The binder covers a surface of a phage protein from Fimbriiglobus ruber made mostly of strands, with loops and a helical stretch at its edges. The 64-residue minibinder lays its first helix across this surface, while the following loop and second helix touch it more lightly.

Target sequence: MALRVLGKQCFQYYAYQSRTPNDVGQYVTTYAPPVTFYGSVQPVPRDLYERYGLEFQRSYVNVYLQRNVIDVARDVSGDQIAFNGATYQCLSKTAWDAIDGWDAVLCVLITEPAAC

Starting binder: HNMSDAERRRELKLQLVIAENMKEQAAFFAQFNKENGGKIPISAEEVEKIMDDEIRRLEEELAQ

The predicted pose of the binder on its target:
Amino acid sequence: MALRVLGKQCFQYYAYQSRTPNDVGQYVTTYAPPVTFYGSVQPVPRDLYERYGLEFQRSYVNVYLQRNVIDVARDVSGDQIAFNGATYQCLSKTAWDAIDGWDAVLCVLITEPAAC
Amino acid sequence: HNMSDAERRRELKLQLVIAENMKEQAAFFAQFNKENGGKIPISAEEVEKIMDDEIRRLEEELAQ
């Protein structure tokens, strides 16, 4: 397996706050002010999609980040991560104290960078 | 309160994806940690062992 980008990549973390209807009854999601963090985004191999029932038409990534970005006990499923103009929906997080305080967040791509 | 069994199984499978991917990338993560601020080095072999233990635990929970 070839080495990937070894330098830290720059991300924005959007922590979910609330979801309320607007004046016309459409739900609007509010996020806390974004927090810049550095870490690594790594693609999930396609053989894991079938094995664990991921949606084959979608793109999943693991994002590695230092624990000080998000609360250890927090449910991340409402959160989003932005990277290089793309937006990812967070799905699940694993925190491993034995790995020097790094967290791994599984995410799915929801918005690609605007080309047009 | 309790997640439904379907929700619990889905979460366990998502956790398995994370662990399996990290195990597959253990050499990359060990090097990334070394270069980007880990004070305590961790070898690829240690990452793999941690992930193997985690995968075993998750599979046992999924079998329940």
């Amino acid at each position: 397996m070839a080495l990937r980008v070894l330098g830290k990549q720059c991300f924005q973390y959007y922590a979910y706050q609330s979801r309320t209807p607007n004046d016309v009854g459409q739900y609007v999601t509010t996020y806390a002010p974004p927090v810049t963090f550095y870490g690594s985004v790594q693609p999930v191999p396609r053989d894991l999609y079938e094995r664990y029932g991921l949606e084959f038409q979608r793109s999943y990534v693991n994002v590695y980040l230092q624990r000080n970005v998000i609360d250890v006990a927090r449910d991340v499923s409402g959160d989003q991560i932005a990277f290089n103009g793309a937006t990812y929906q967070c799905l699940s997080k694993t925190a491993w104290d034995a790995i020097d305080g790094w967290d791994a967040v599984l995410c799915v791509l929801i918005t690609e960078p605007a080309a047009c | 309160h309790n997640m439904s069994d379907a929700e619990r199984r889905r979460e366990l499978k998502l956790q398995l994806v994370i662990a399996e991917n990290m195990k597959e990338q253990a050499a990359f993560f060990a090097q990334f940690n070394k270069e980007n601020g880990g004070k305590i080095p961790i070898s690829a072999e240690e990452v793999e062992k941690i992930m193997d233990d985690e995968i075993r635990r998750l599979e046992e929970e999924l079998a329940q």

The structures are computed, and every effect on binding is a judgment from a modelled interface rather than a measurement. Each design mutates the incumbent, the best binder so far, and is compared with it.

## Design 1: positions 22, 28 and 36

What do M22->I and F28->N in the first helix do together with N36->M in the loop? The design ranks about the same, so the starting binder remains the incumbent. I22 keeps target W96 and trades I99 for Y64. N28 gives up packing on target R4 and L6 but hydrogen-bonds to Q42, while M36 exchanges backbone hydrogen bonds for packing on target Y38 and W102. Gains and losses may cancel.

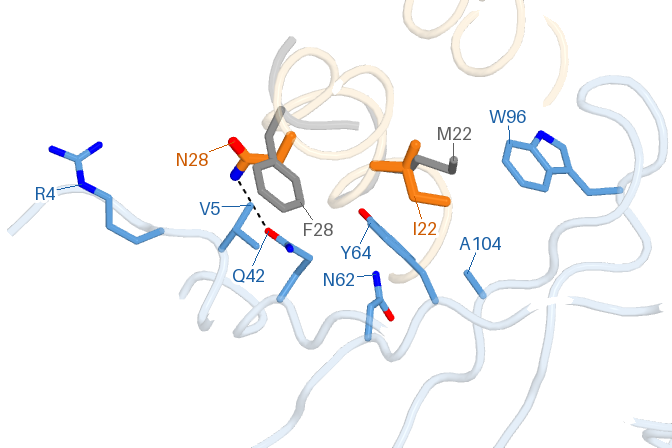
F28->N and M22->I near target Q42, Y64 and W96, with old side chains gray, new ones orange and target residues blue. In every panel, a dashed line is a polar contact in that particular model; the text follows the consensus of the predictions, so the two can differ.

## Design 2: positions 11, 13 and 32

How does the first helix take E11->D, K13->R and F32->A? It is predicted to bind worse. R13 still rests on target Y52, but D11 loses the hydrogen bond to S92. F32 had filled a site lined by target L6, K8, G39, S40 and W102, which alanine hardly reaches. That vacancy is a plausible cause, though it is not isolated here.

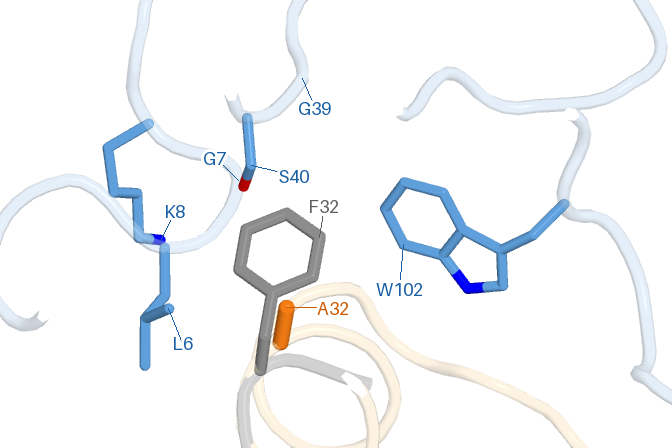
F32->A beside target L6, K8, G39, S40 and W102.

## Design 3: position 14

What follows from L14->Y, early in the first helix? Predicted affinity increases, and this design becomes the incumbent. Tyrosine keeps leucine's contacts with target L91, S92 and L106 and also reaches L54. Its broad ring probably covers this leucine-rich patch more fully.

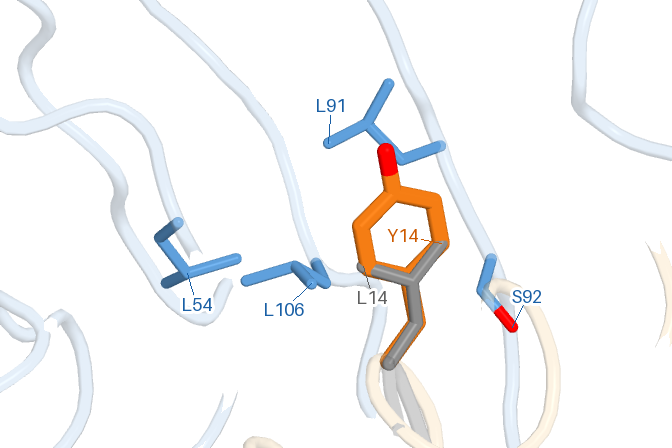
L14->Y among target L54, L91, S92 and L106.

## Design 4: position 25

Does Q25->D, midway along that helix, change the ranking? It stays about level, and Q25 is retained. Glutamine hydrogen-bonded to target Q42 and Y64, whereas aspartate forms a salt bridge with R4. Binder Q15 also loses its bonds to target S92 and K93, so the new charge pair may only offset what goes.

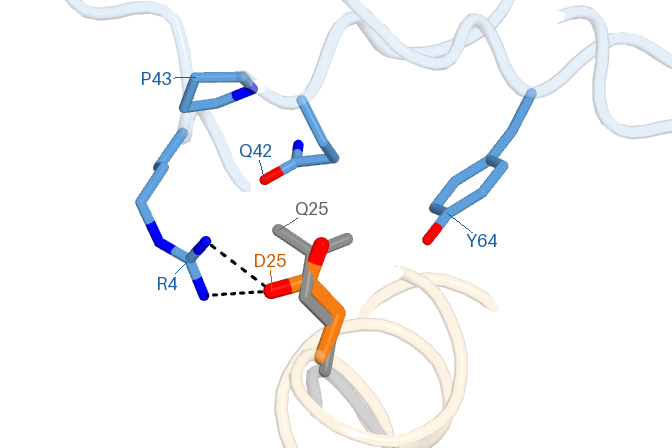
Q25->D near target R4, Q42 and Y64.

## Design 5: position 18

What about moving a branch with I18->L? Predicted binding is essentially unchanged, and the incumbent stands. Leucine keeps target T94, W96 and L106, leaves S92, and adds neighbors including N62 and A104. Either hydrophobic shape seems to serve, so a longer list of contacts need not mean a better interface.

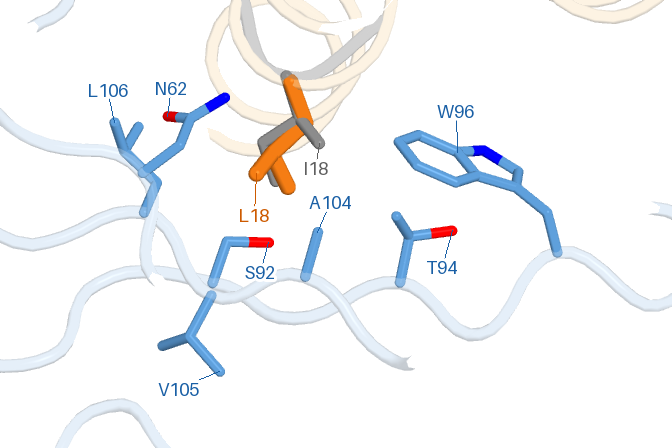
I18->L against target N62, T94, W96, A104 and L106.

## Design 6: position 11

What does E11->D do alone? It is expected neither to help nor to hurt. The shorter acid still hydrogen-bonds to target S92, although binder Q15 loses its bonds nearby. This shifts suspicion in design 2 further toward F32->A.

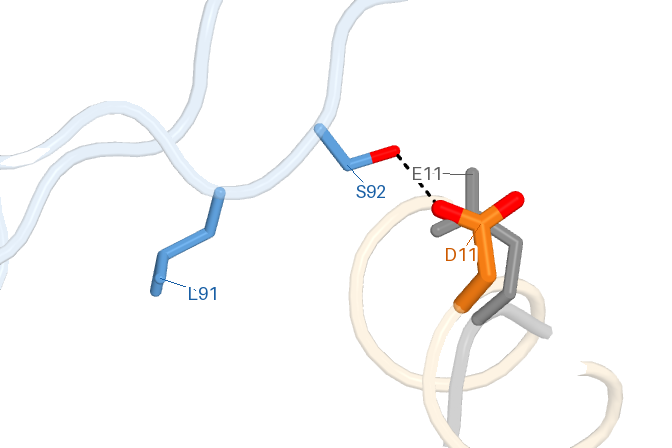
E11->D beside target L91 and S92.

## Design 7: position 24

How does shortening another acid, E24->D, fare? The ranking holds steady, and E24 stays. Glutamate sat near the like charge of target D47, while aspartate only grazes P45. Withdrawing that charge brings no evident gain, perhaps because the repulsion is mild.

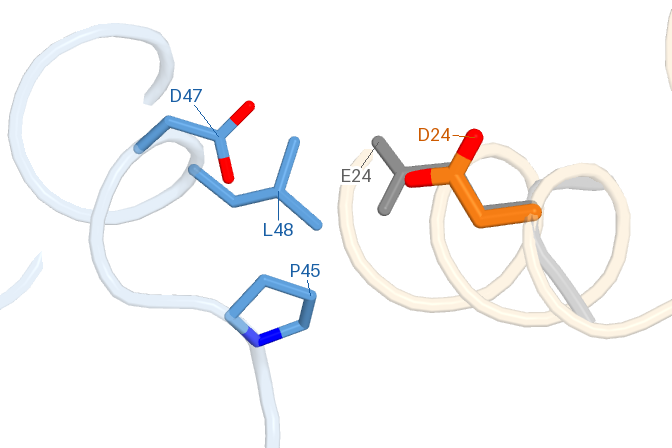
E24->D near target P45, D47 and L48.

## Design 8: position 22

What happens with a ring from M22->F? The design ranks lower. In the incumbent, methionine lies against target Y64 and W96. Phenylalanine keeps Y64 and gains I99 and A104, but loses W96, and binder I18 comes away from target T94. Since isoleucine kept W96 in design 1, this site may suit an aliphatic chain better than a broad ring.

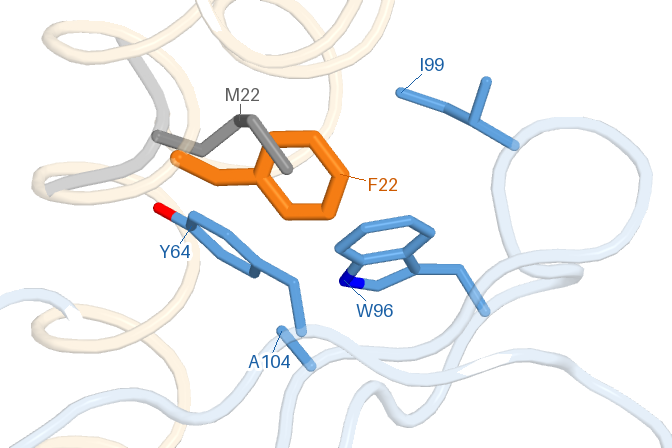
M22->F among target Y64, W96, I99 and A104.

## Design 9: positions 17, 28 and 33

Where do V17->W, F28->M and N33->W lead? Predicted affinity decreases sharply, and the model cannot place the binder reliably. Previously V17 nestled among target V44, Y52, L54 and L106, F28 covered R4, V5, L6 and Q42, and N33 hydrogen-bonded to W102. Tryptophan could overfill the valine's site, but the mutations cannot be judged separately.

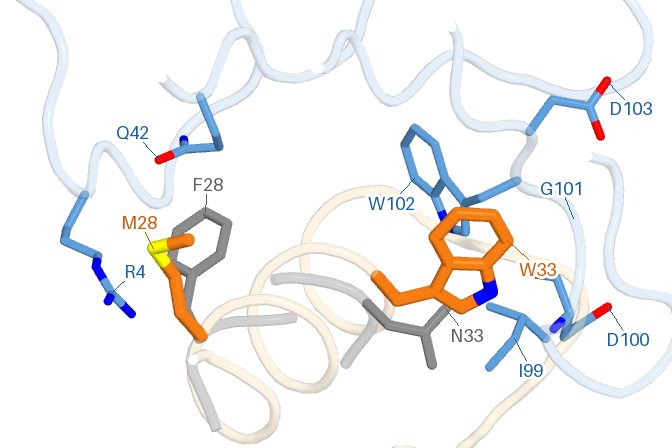
F28->M and N33->W, laid onto the earlier design's pose, near target R4, Q42 and W102.

## Design 10: position 28

What is the effect of F28->D by itself? It is expected to hurt greatly. Of the ring's target partners, aspartate keeps only L6, and it makes no salt bridge with R4. Binder Q31 and N36 also lose contacts with target L6. Neutral asparagine was tolerated in design 1, albeit with other mutations, so an unpaired charge may add to the cost of lost packing.

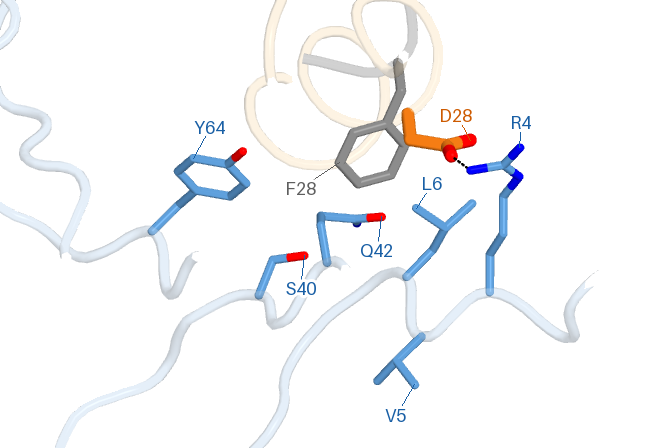
F28->D beside target R4, V5, L6 and Q42.

## Design 11: positions 32, 54 and 59

How does F32->K fare with E54->S and E59->A in the second helix? The binder is predicted to bind worse. Both glutamates made only glancing contact with the target. Lysine still touches target L6 and W102 but abandons K8, G39 and S40. A slender, charged chain near target K8 is probably a poor substitute for the ring, though the other mutations may contribute.

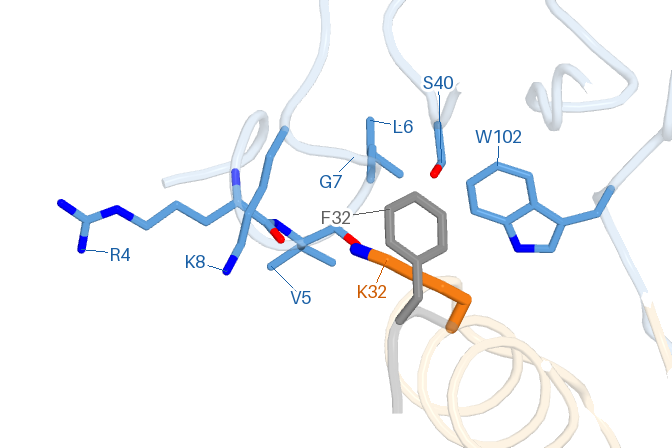
F32->K near target L6, K8, S40 and W102.

## Design 12: positions 21, 32 and 39

What comes of N21->W and F32->Y, plus K39->F in the loop? The design ranks far lower, with no trustworthy binding position. In the incumbent, N21 rests on target N62, F32 fills its site by W102, and K39 touches target D100. Each replacement is bulkier, so crowding is plausible, but its location is unknown.

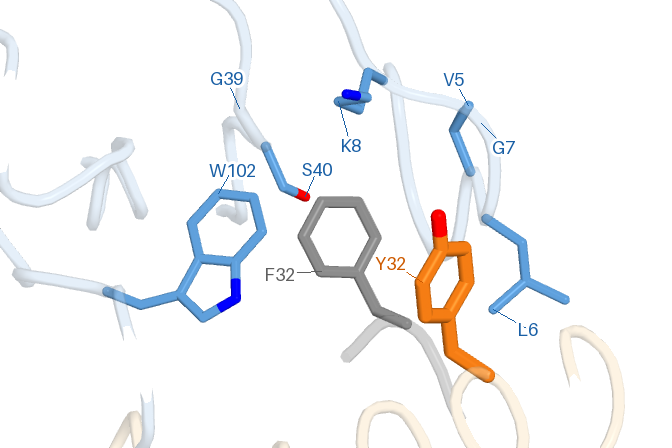
F32->Y, laid onto the earlier design's pose, by target L6, K8, S40 and W102.

## Design 13: positions 11, 18 and 21

What do E11->W, I18->L and N21->E produce? Predicted binding is much worse, and the binder's placement is uncertain. I18->L was tolerated alone, which points toward the other mutations. Tryptophan replaces the acid that bonded to target S92, and glutamate puts a longer, charged chain beside target N62. Either could be responsible.

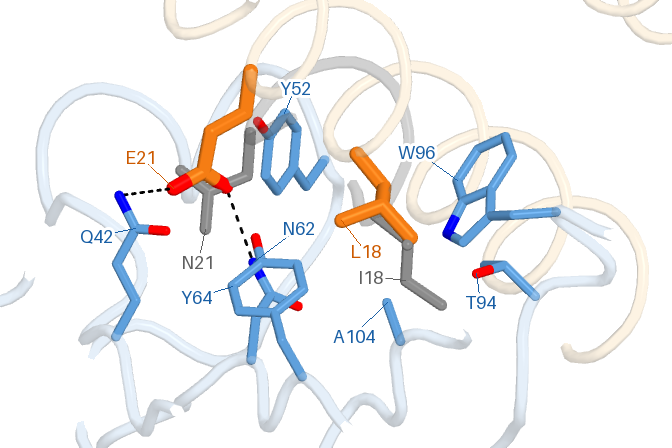
I18->L and N21->E near target Q42, N62, Y64 and W96.

## Design 14: positions 15, 28 and 40

How about Q15->V and F28->M, with I40->L in the loop? Predicted affinity decreases steeply. Valine cannot make glutamine's hydrogen bonds to target S92, T94 and the backbone of K93. M28 finds no lasting contact where the ring packed, and L40 loses a faint touch on target D100. Weakening both ends of the helix's footprint may explain the size of the drop.

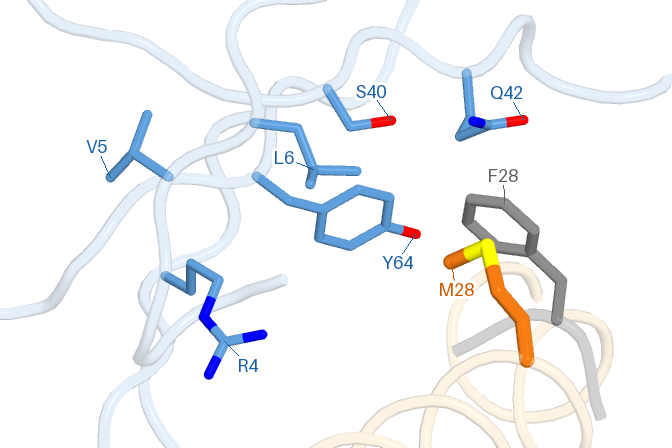
F28->M near target R4, V5, L6 and Q42.

## Design 15: positions 16, 21 and 24

What results from L16->K, N21->Y and E24->A? The design ranks much lower, and no dependable complex emerges. Before, L16 leaned on target Y52, N21 on N62, and E24 sat near D47. Every enlargement of binder N21 has now accompanied this result, suggesting little room there, although none was tested alone.

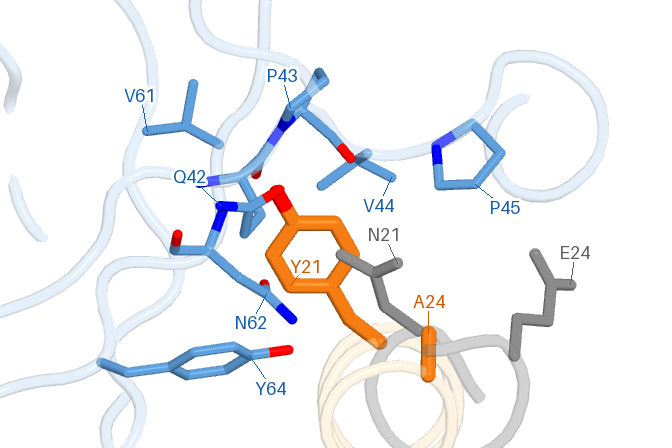
N21->Y and E24->A, laid onto the earlier design's pose, near target P43, P45 and N62.

## Design 16: positions 20, 28 and 32

How do E20->M, F28->A and F32->M compare with the incumbent? Together they are expected to hurt. M20 still packs on target L48 and Y52, but loses the salt bridge to R51 and the hydrogen bond to Y52. A28 scarcely reaches the target, and M32 keeps L6 and W102 while leaving K8, G39 and S40. Any of these losses could matter.

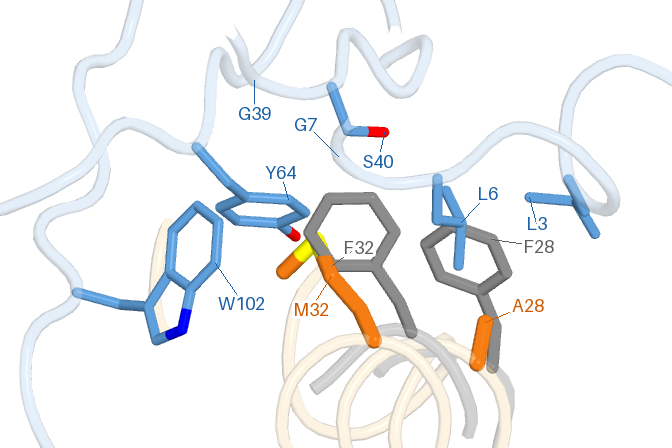
F32->M and F28->A near target L6, S40, Y64 and W102.

## Design 17: position 32

What does the single hydroxyl added by F32->Y do? This design is predicted to bind worse. Tyrosine retains target S40 and W102 but loses L6, K8 and G39. The hydroxyl gains no hydrogen bond to the target and may displace the ring. With the earlier replacements, this suggests a site closely matched to phenylalanine.

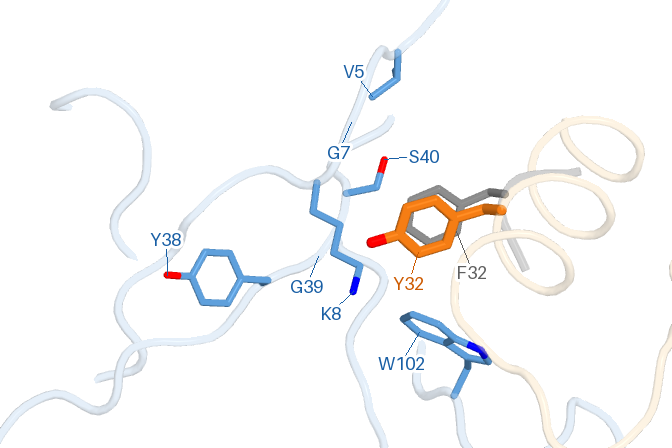
F32->Y beside target K8, G39, S40 and W102.

## Design 18: positions 28, 29 and 33

And what of F28->Y, F29->W and N33->L? The ranking is about even, so the incumbent stays. Y28 keeps most of the ring's packing and hydrogen-bonds to target S40, Q42 and the backbone of V5. W29 preserves contact with target Y64, I99 and W102, while L33 trades its bond to W102 for packing. Unlike position 32, position 28 offers a hydroxyl partners, though the combination brings no net predicted gain.

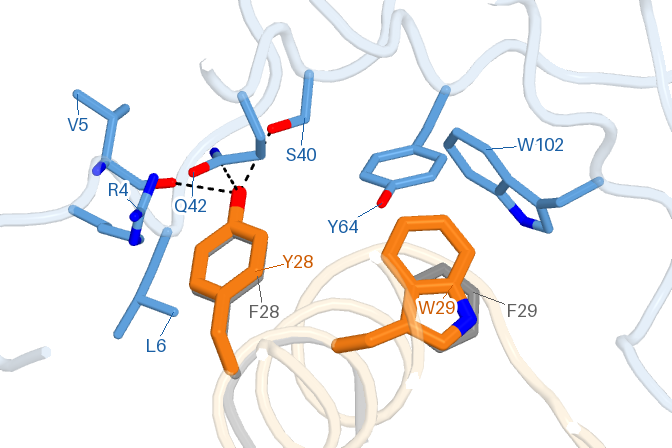
F28->Y and F29->W near target V5, S40, Q42, Y64 and W102.

## Design 19: positions 24, 25 and 54

What do E24->I and Q25->N do with E54->D in the second helix? Predicted affinity increases, and all three are carried forward. I24 removes the charge near target D47 and brushes P45 and L48. N25 keeps the hydrogen bond to target Y64 but lets go of Q42, and D54, like the glutamate before it, only skims W96. Replacing an acid with a hydrophobic chain may help, but these light contacts do not explain the gain or single out a mutation.

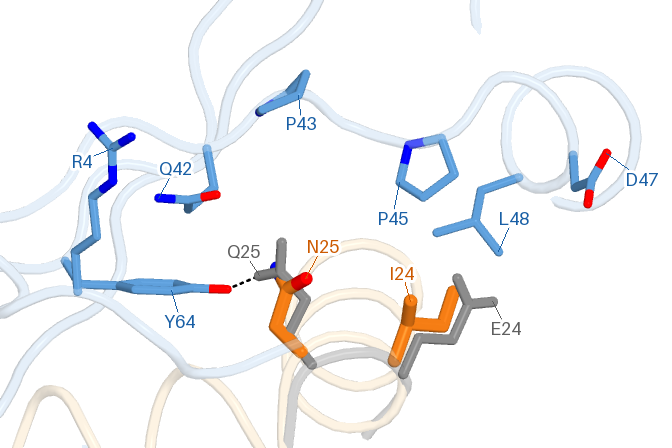
Q25->N and E24->I near target Q42, P45, D47, L48 and Y64.

## What the predictions favor

Design 19 is the best overall. It carries L14->Y, E24->I, Q25->N and E54->D, ranks far higher than the starting binder, and has a confidently modelled interface.

Final binder: HNMSDAERRRELKYQLVIAENMKINAAFFAQFNKENGGKIPISAEEVEKIMDDDIRRLEEELAQ

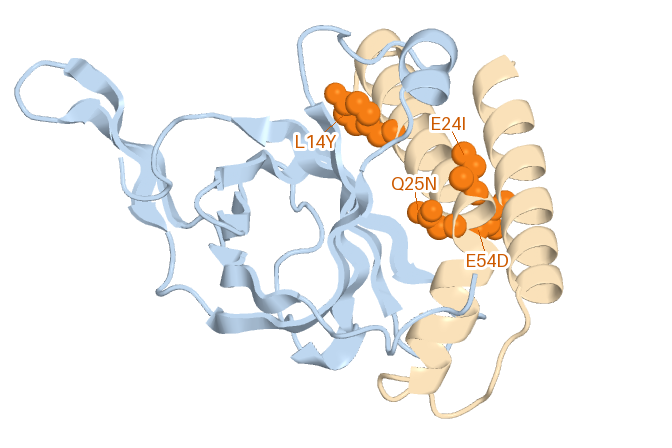
The final complex, with the target pale blue, the binder pale orange and side chains that differ from the start as orange spheres.

The predictions favor a first helix with hydrophobic anchors along its length. At one end, tyrosine at binder position 14 covers the target's leucine patch, beside valine at 17 and isoleucine or leucine at 18. An aliphatic chain at 22 meets target Y64 and W96. At the other end, phenylalanine or tyrosine at 28 and an aromatic at 29 accompany phenylalanine at 32, which no tested replacement matched.

Between these anchors, the best design keeps binder Q15 for hydrogen bonds to the target strand around S92, E20 for target R51 and Y52, a compact N21, and an amide at 25 for target Y64. An uncharged residue at 24 may suit the neighborhood of target D47.

The predictions argue most directly against aspartate at 28, phenylalanine at 22 and tyrosine at 32. They also discourage methionine at 28 and larger side chains at 17 and 21, though that evidence comes only from combined mutations.